The target is a dipeptidase from Actinomycetes.

Target sequence: LVLALESMPALDSAVELLPTLHRLGVRVASIAHWGRTALADGSGEDATASRLTAAGVRTLREMERLGMIFDVSHLGASGVAHVLELATRPVMATHSSARALRDHHRNLTDDQIRAIAATGGVICVNFVPGFLSEDPADYTVDRLVDHIEHVVSVGGIDHVGLGPDFVHEVLIDVTPPCCEDLSYGEIDPLAVLPGLEGPRGLPLVTEALVKRGLPDDDIVKIIGGNVHRLFRAELGRPR

Starting nanobody, numbered sequentially rather than by an antibody scheme: EVQLVESGGGLVQAGGSLRLSCVASGIDIENYGMAWYRQPPGNERDWVATILDDRTYYADSVKGRFTVSRDNAKNTLYLQMNSLEPEDTATYYCWDLNERIWGQGTLVTVSS

Modelled complex:
Amino acid sequence: LVLALESMPALDSAVELLPTLHRLGVRVASIAHWGRTALADGSGEDATASRLTAAGVRTLREMERLGMIFDVSHLGASGVAHVLELATRPVMATHSSARALRDHHRNLTDDQIRAIAATGGVICVNFVPGFLSEDPADYTVDRLVDHIEHVVSVGGIDHVGLGPDFVHEVLIDVTPPCCEDLSYGEIDPLAVLPGLEGPRGLPLVTEALVKRGLPDDDIVKIIGGNVHRLFRAELGRPR
Amino acid sequence: EVQLVESGGGLVQAGGSLRLSCVASGIDIENYGMAWYRQPPGNERDWVATILDDRTYYADSVKGRFTVSRDNAKNTLYLQMNSLEPEDTATYYCWDLNERIWGQGTLVTVSS
Repeated sequence: LVLALESMPALDSAVELLPTLHRLGVRVASIAHWGRTALADGSGEDATASRLTAAGVRTLREMERLGMIFDVSHLGASGVAHVLELATRPVMATHSSARALRDHHRNLTDDQIRAIAATGGVICVNFVPGFLSEDPADYTVDRLVDHIEHVVSVGGIDHVGLGPDFVHEVLIDVTPPCCEDLSYGEIDPLAVLPGLEGPRGLPLVTEALVKRGLPDDDIVKIIGGNVHRLFRAELGRPR
Repeated sequence: EVQLVESGGGLVQAGGSLRLSCVASGIDIENYGMAWYRQPPGNERDWVATILDDRTYYADSVKGRFTVSRDNAKNTLYLQMNSLEPEDTATYYCWDLNERIWGQGTLVTVSS
């Protein structure tokens, strides 16, 4: 079990909190969601073309010092480019799909996929149907596998994983009443792929990869081997 | 057999209101996520609103103006559309997240 933080606190003092968060077990973190934070603009603000703030840069440096993995999912395109210019360790996208197949600000361009892979990182493909297709009739496991295969073709087999983004119970049971202001843009956050309402459906992804004719060794990498490799290499030195 | 039948569309002036209905048969809408989509002329279908249990979610383009609701006794999904704009002109479809079935649609035309 690896703890991750999505969209760090929006305070200028986020850097000072990182050692404490690391002590509490956090090992992966992103610095934005859809909108603007004190550290960076999220992908919903791509029109600003802004880079990381000075605090955002310090956050990246401190994460690398602590042995934390920087997560570029949700980050705006100029911020991703800025991270890739500065990063000295692998970065990952914990839940991002391919823009070549679904043109949405949450998805990665081929250049971004290549650049993340070049760091030694992993792109974990998001299962949210609206990020996979514009057409609800195409909310299918086959469409998900199209994205996976695209990321393999662009970034290489060693750099692909699964980032399901299973949030159904969060959106139904946990999200507080103020969520009427929370933006999901034009994407239905409650839509799910058939049979992939939660982790129990994950064998359907394996079955679809087998049906496509991928080698067993490649399938093992996609379903967890690449993420495990990254985590063993980057998280916490052996004691 | 699952069937969804939309109604309540029509011509309305900008700023006006309209209420759409979707009567379901072959499923019990209480147990399913139900959504409204719309297809502007010459365009693909866009998500409008979803209801599951008592939670509702809206596309940013309609938030604050549209309200999705349901009447489980009548097995009917509703869309209350207020402060209508010409950009809301579209055929509106009811969608079952589970069965993935569309109705025939109901046309809404908002004149300027």

Every structure and binding outcome here is computed, with nothing measured.

## Round 1: positions 50, 55 and 57

What does Thr50→Val + Arg55→Ile + Tyr57→Asp do? In the binder's CDR2, Thr50 hydrogen-bonds to the target's Asp188, Arg55 to the Ile172 and Thr175 backbone, and Tyr57 to the Leu171 backbone. Tyr57 also covers Tyr184, Pro189 and Leu190.

Predicted binding is greatly reduced, and no reliable complex emerges. Losing these bonds and placing a charge against hydrophobic residues may both contribute.

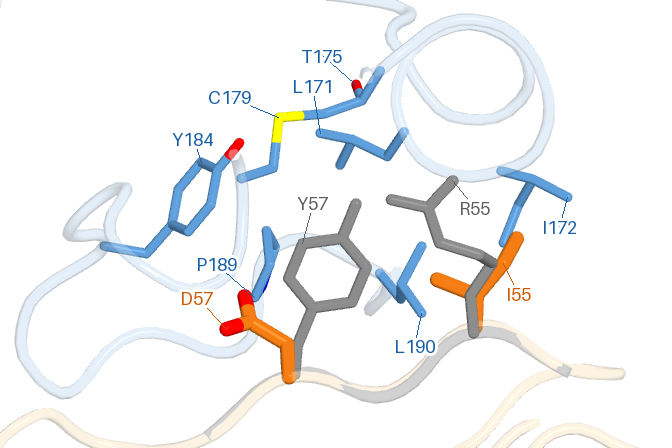
Arg55→Ile and Tyr57→Asp overlaid on the parent's pose near Leu171, Ile172 and Pro189, with old side chains gray, new ones orange and target residues blue. The close-ups each come from a single predicted structure, whose polar contacts are dashed; a bond that most other predictions lack is treated as absent in the text.

## Round 2: position 57

What about Tyr57→Trp, which replaces the ring bonded to the target's Leu171?

Predicted binding is essentially unchanged. Tryptophan rests on Leu171, Pro189 and Leu190 without the hydrogen bond, suggesting that hydrophobic contact matters more here.

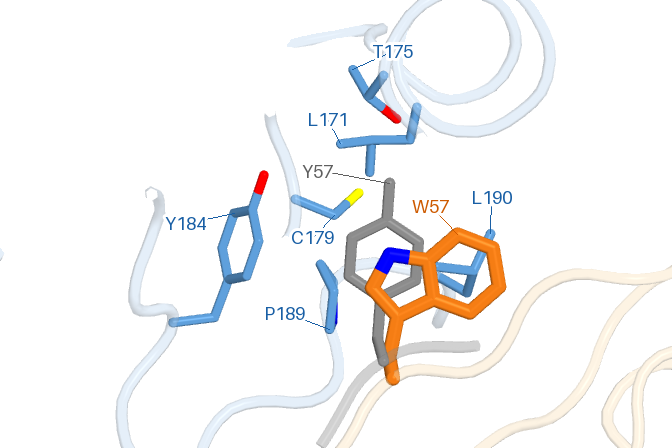
Tyr57→Trp beside target Leu171, Pro189 and Leu190.

## Round 3: position 97

How does Leu97→Val fare in CDR3, where leucine only grazes the target's Asp188, Leu190 and Ala191?

The variant is expected to bind about as well. Valine just brushes Leu190, Ala191 and Val192, so probably neither side chain contributes much.

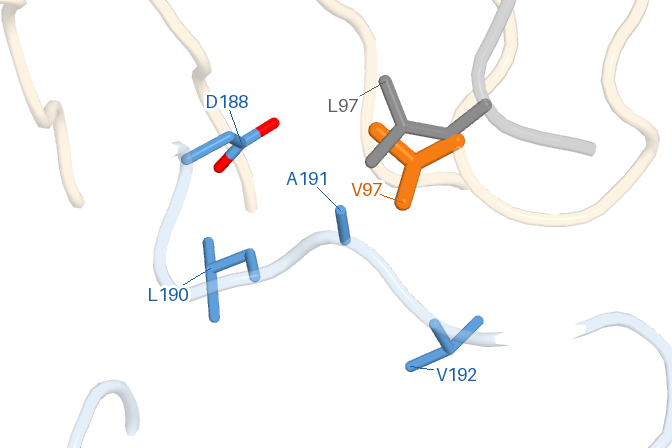
Leu97→Val near target Asp188, Leu190 and Ala191.

## Round 4: positions 55, 57 and 100

What follows from Arg55→Met + Tyr57→Phe + Arg100→Lys? All three original residues bond to target backbone, with CDR3's Arg100 reaching Val192 and lying against Pro194.

This is a poorer predicted binder. Met55 meets Pro176 and Pro177, Phe57 keeps tyrosine's packing, and Lys100 stays on Pro194. None retains its hydrogen bonds, and the combined loss may explain the decline.

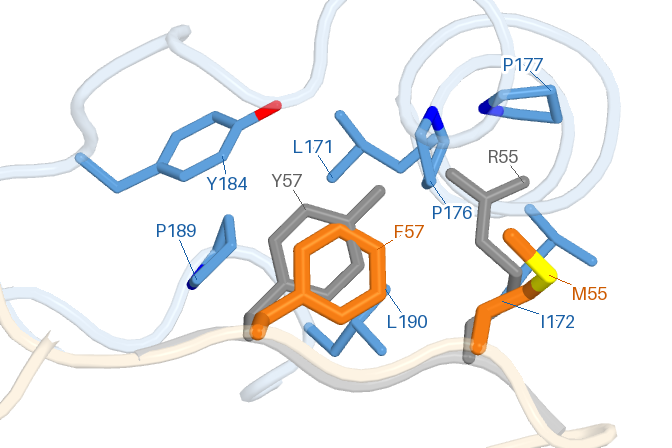
Tyr57→Phe and Arg55→Met near target Leu171, Pro176 and Pro189.

## Round 5: positions 55, 97 and 100

How does Arg55→Met + Leu97→Tyr + Arg100→Gln compare? It replaces two arginines bonded to target backbone and a leucine that hardly reaches Asp188.

Predicted binding is about level. Met55 and Gln100 touch the target's Pro176 and Pro194, respectively, without hydrogen bonds. Tyr97 and framework Tyr37 take over bonding to Asp188 from the binder's Trp47 and Thr50. Tyr97 also packs against Leu190 and Ala191, perhaps offsetting the lost arginines.

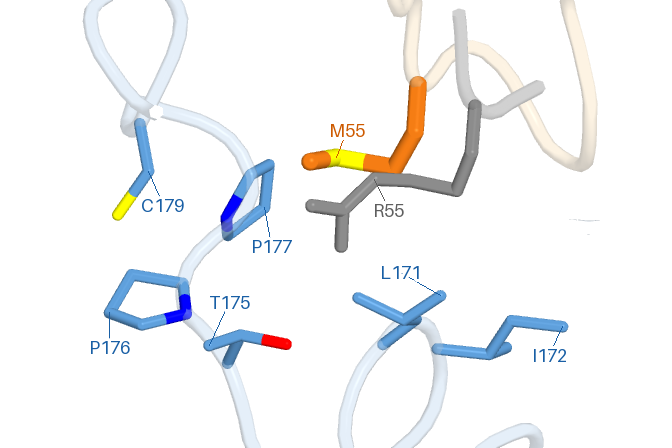
Arg55→Met near target Ile172, Thr175 and Pro176.

## Round 6: positions 52, 55 and 57

What happens with Leu52→Ile + Arg55→Tyr + Tyr57→Val? Leu52 contacts the target's His168 and Ile172, while Arg55 and Tyr57 bond to nearby backbone.

Predicted binding is improved, and this becomes the parent sequence. All three new residues gather on Leu190, with Tyr55 also touching Pro176 and Val57 touching Pro189. The binder's Arg100 shifts its bond from Val192 to the Ala137 backbone. The hydrophobic cluster may help, though no edit can be credited alone.

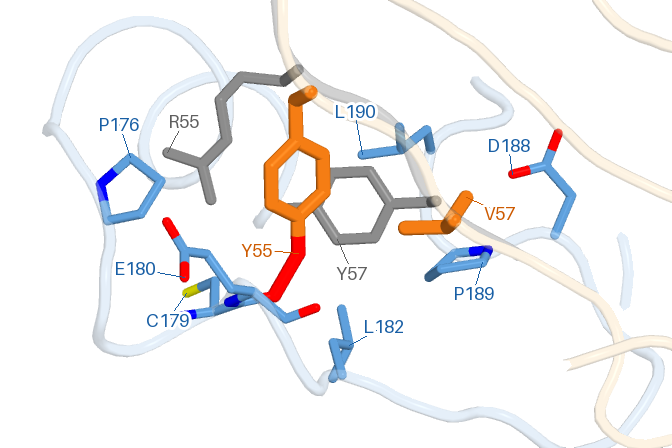
Arg55→Tyr and Tyr57→Val near target Pro176, Pro189 and Leu190.

## Round 7: positions 58, 97 and 100

What is the effect of Tyr58→Val + Leu97→Val + Arg100→Leu? Tyr58 and Leu97 skim the target's Gly185 and Leu190, respectively. Arg100 now bonds to the backbone of Pro136, Ala137 and Tyr139.

The variant is expected to be a much weaker binder, with no dependable pose. Leucine cannot supply arginine's hydrogen bonds, making position 100 a likely cause.

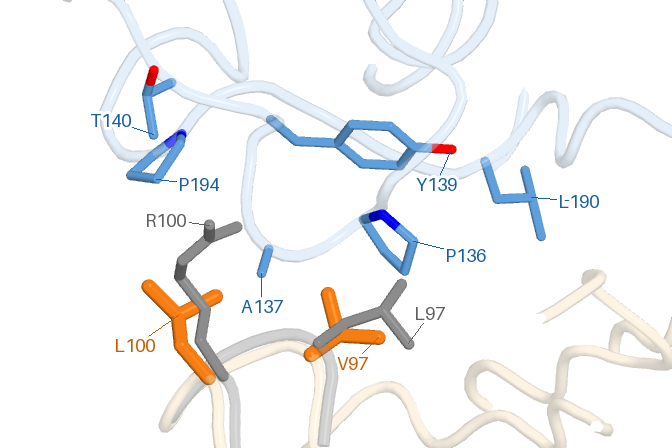
Arg100→Leu and Leu97→Val overlaid on the parent's pose near target Pro136, Tyr139 and Leu190.

## Round 8: positions 55, 97 and 100

Where does Tyr55→Pro + Leu97→Ala + Arg100→Leu lead? Tyr55 lies on the target's Pro176 and Leu190, Leu97 grazes Leu190, and Arg100 holds the Pro136 loop.

Predicted binding is sharply reduced, and the nanobody docks differently. Ala97 meets the target's Leu24 and Arg27, Leu100 brushes its N-terminus, and Pro55 finds no consistent partner. The original site has probably lost too much support.

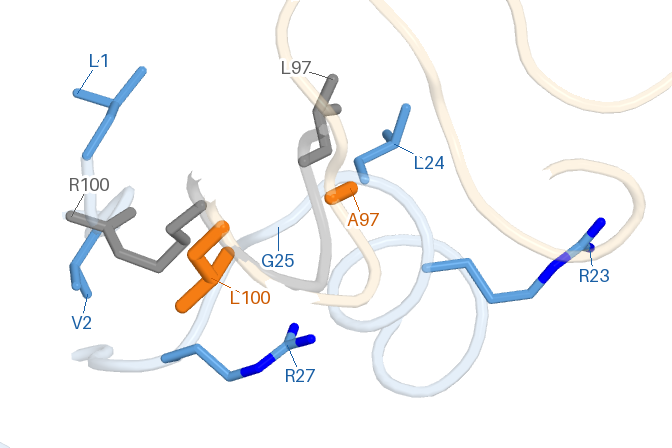
Arg100→Leu and Leu97→Ala near target Leu24 and Arg27, with the parent overlaid on the variant's pose.

## Round 9: positions 52, 53 and 100

What comes of Ile52→Glu + Asp53→Val + Arg100→Phe? Ile52 touches the target's Leu190, Asp53 has no regular partner, and Arg100 bonds to the Pro136 loop.

A far poorer predicted binder results, with no convincing placement. A charge beside Leu190 and a ring unable to replace arginine's bonds are both plausible causes.

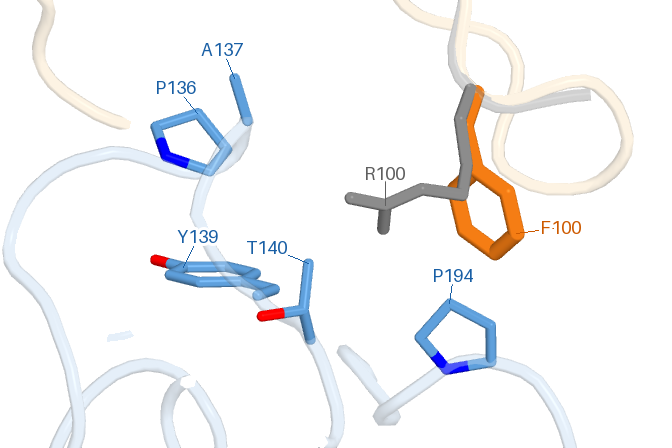
Arg100→Phe overlaid on the parent's pose near target Pro136, Ala137 and Tyr139.

## Round 10: positions 50, 52 and 55

What does Thr50→Ser + Ile52→Tyr + Tyr55→Trp change? All three parent residues touch the target's Leu190, and Thr50 also bonds to Asp188.

Predicted binding is reduced. Ser50 keeps threonine's contacts, Tyr52 turns to His168 and Ile172, and Trp55 spreads across Ile172, Thr175, Pro176, Leu182 and Leu190. These broader contacts do not explain the decline.

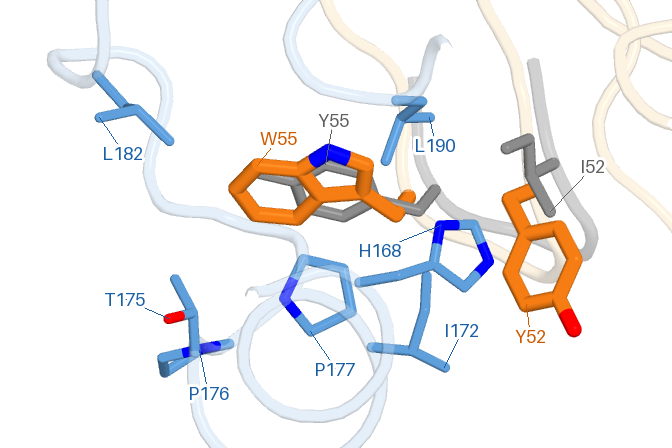
Tyr55→Trp and Ile52→Tyr near target His168, Ile172 and Pro176.

## Round 11: positions 53, 57 and 58

How does CDR2 respond to Asp53→Trp + Val57→Pro + Tyr58→Trp? Val57 sits on the target's Pro189 and Leu190, while the other two make little or no contact.

Expected binding is far weaker, and the pose is uncertain. Proline may distort the strand, or the tryptophans may fit badly.

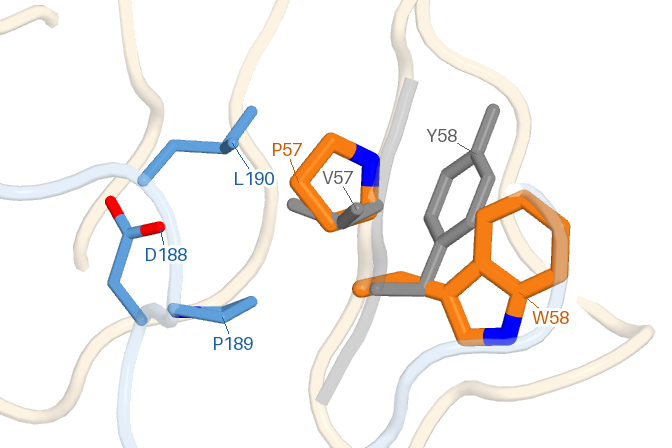
Val57→Pro and Tyr58→Trp overlaid on the parent's pose near target Asp188, Pro189 and Leu190.

## Round 12: positions 53, 58 and 100

What about Asp53→Gln + Tyr58→Arg + Arg100→Leu? Of these, only Arg100 engages the target closely, at the Pro136 loop and Pro194.

Predicted binding is heavily reduced, without a trustworthy pose. The loss of Arg100 is again a suspect, though the other edits cloud the picture.

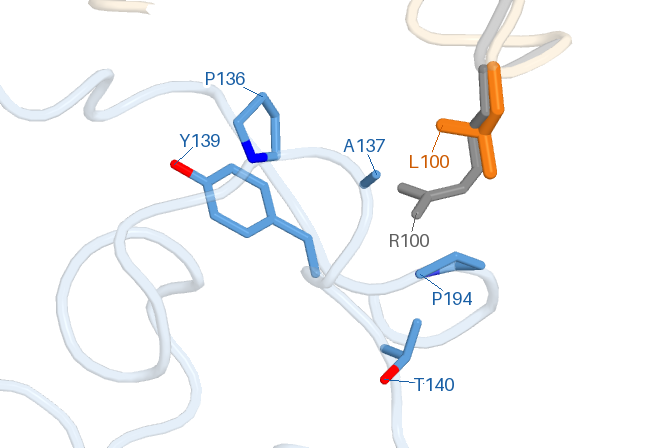
Arg100→Leu overlaid on the parent's pose near target Pro136, Tyr139 and Pro194.

## Round 13: position 100

What does Arg100→Ile do alone, at the residue bonded to the target's Pro136, Ala137 and Tyr139?

It gives a much poorer predicted binder that cannot be placed reliably. This single edit suggests that a hydrophobic side chain cannot replace a long hydrogen-bond donor here, consistent with the leucine and phenylalanine variants.

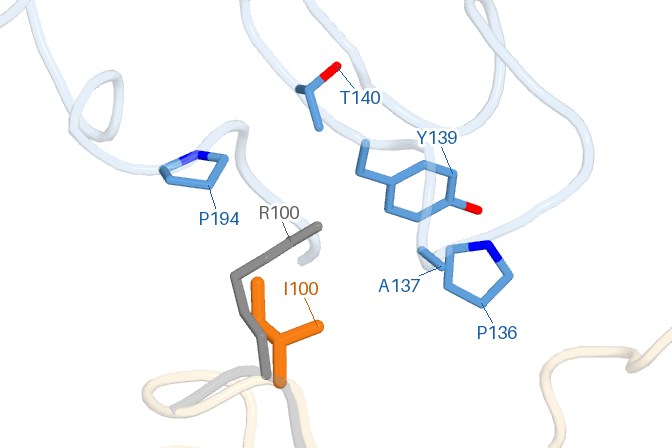
Arg100→Ile overlaid on the parent's pose near target Pro136, Ala137 and Tyr139.

## Round 14: position 55

How does Tyr55→Arg fare, exchanging the ring on the target's Pro176 and Leu190 for the starting residue?

The variant is expected to be a stronger binder and becomes the parent sequence. Arg55 bonds to the Leu171 backbone and lies along Ile172. Arginine probably suits the exposed carbonyls at this helix end, so round 6 may have gained despite its tyrosine.

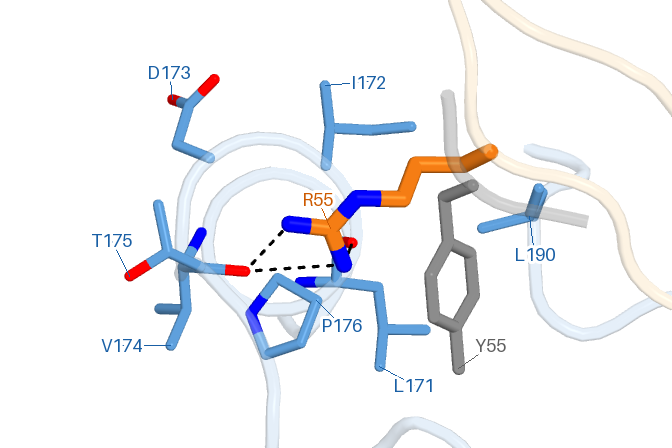
Tyr55→Arg near target Leu171, Ile172 and Thr175.

## Round 15: positions 52, 57 and 97

What follows from Ile52→His + Val57→Phe + Leu97→Tyr? Ile52 contacts the target's Ile172 and Leu190, Val57 covers Pro189 and Leu190, and Leu97 hardly reaches Asp188.

Predicted binding is improved, making this the parent sequence. His52 keeps isoleucine's partners, while Phe57 adds Leu171, Ile172 and Tyr184. Tyr97 packs against Leu190 and, with the binder's Tyr37, takes over bonding to Asp188, as in round 5. Fuller hydrophobic coverage and the rearranged bonds may share the credit.

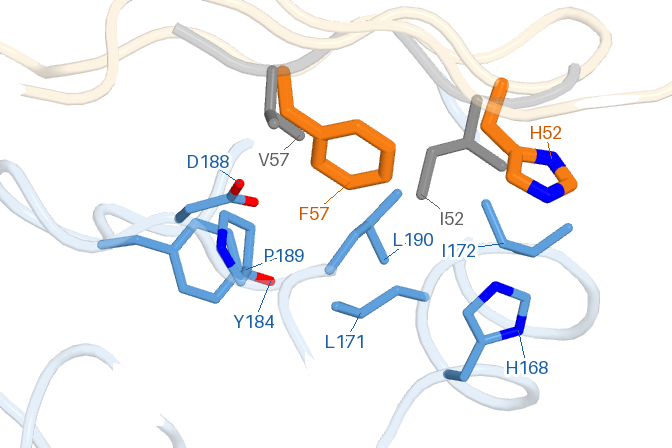
Val57→Phe and Ile52→His near target Leu171, Ile172, Tyr184 and Leu190.

## Round 16: positions 52, 55 and 100

What happens with His52→Leu + Arg55→Met + Arg100→Gln? His52 touches the target's Ile172 and Leu190. Arg55 bonds to the backbone of Leu171, Ile172 and Thr175, and Arg100 to that of Val192.

Predicted binding is greatly reduced. Leu52 keeps histidine's contacts, but Met55 and Gln100 only pack, and the binder's Phe57 loses Ile172. The missing backbone bonds probably matter. Round 5 tolerated both arginine edits, but it gained Tyr97 at the same time.

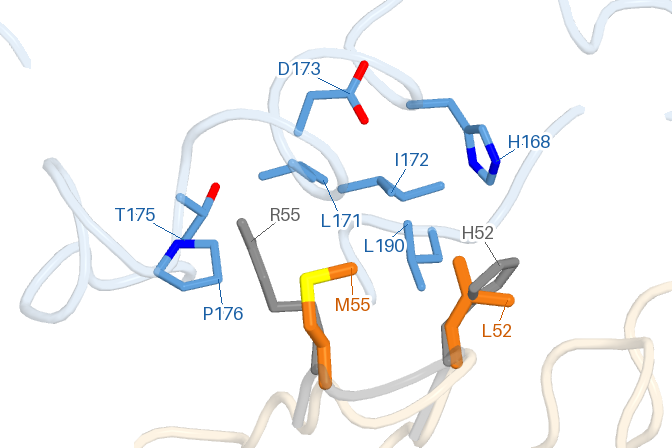
Arg55→Met and His52→Leu near target Ile172, Pro176 and Leu190.

## Round 17: position 57

What does Phe57→Asp do where the ring covers the target's Leu171, Ile172, Tyr184, Pro189 and Leu190?

The variant is expected to be a far weaker binder. The pose shifts, Asp57 merely grazes Ile172, and the binder's Arg55 lets go of Ile172 and Thr175. A small charged side chain apparently cannot fill this hydrophobic patch.

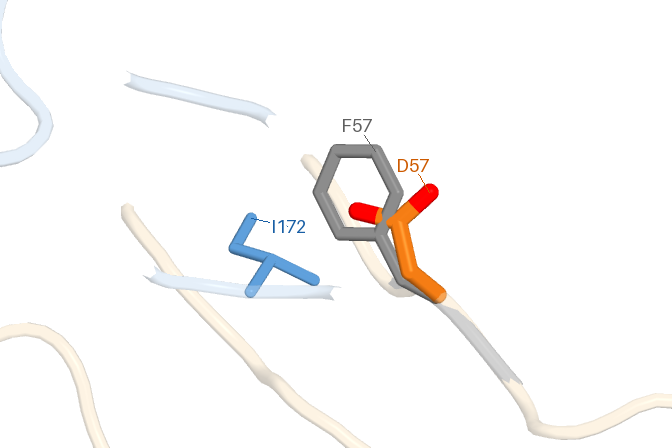
Phe57→Asp near target Ile172, with the parent overlaid on the variant's pose.

## What this target wants

The best design comes from round 15. It is a far better predicted binder than the start, with a confidently modelled interface, and differs by Leu52→His + Tyr57→Phe + Leu97→Tyr.

Final sequence: EVQLVESGGGLVQAGGSLRLSCVASGIDIENYGMAWYRQPPGNERDWVATIHDDRTFYADSVKGRFTVSRDNAKNTLYLQMNSLEPEDTATYYCWDYNERIWGQGTLVTVSS

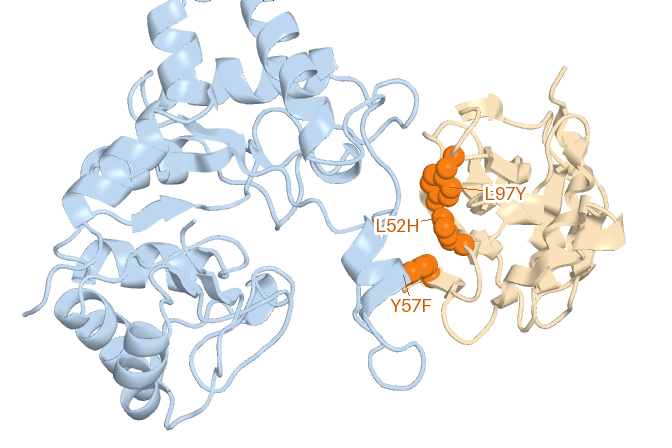
The final complex, with the target pale blue, the binder pale orange and side chains that differ from the start as orange spheres.

The predictions favor a hydrophobic side chain at binder position 57, with phenylalanine spanning the target's Leu171, Tyr184, Pro189 and Leu190. They favor arginine at 55 and 100, where it can donate hydrogen bonds to target backbone. Tyr97 bonded to Asp188 and His52 against Ile172 and Leu190 belong to the best combination, though neither is tested alone.

The unedited framework carries the rest of the modelled interface. Its Trp47 covers the target's Glu186 to Pro189, Asp60 and Ser61 bond around Gly185 and Glu186, and Tyr37 and Trp102 rest on Pro136.

The predictions argue against aspartate at 57, hydrophobic residues at 100, and giving up both arginines without a compensating contact. They give no support to adding bulk across CDR2 for its own sake.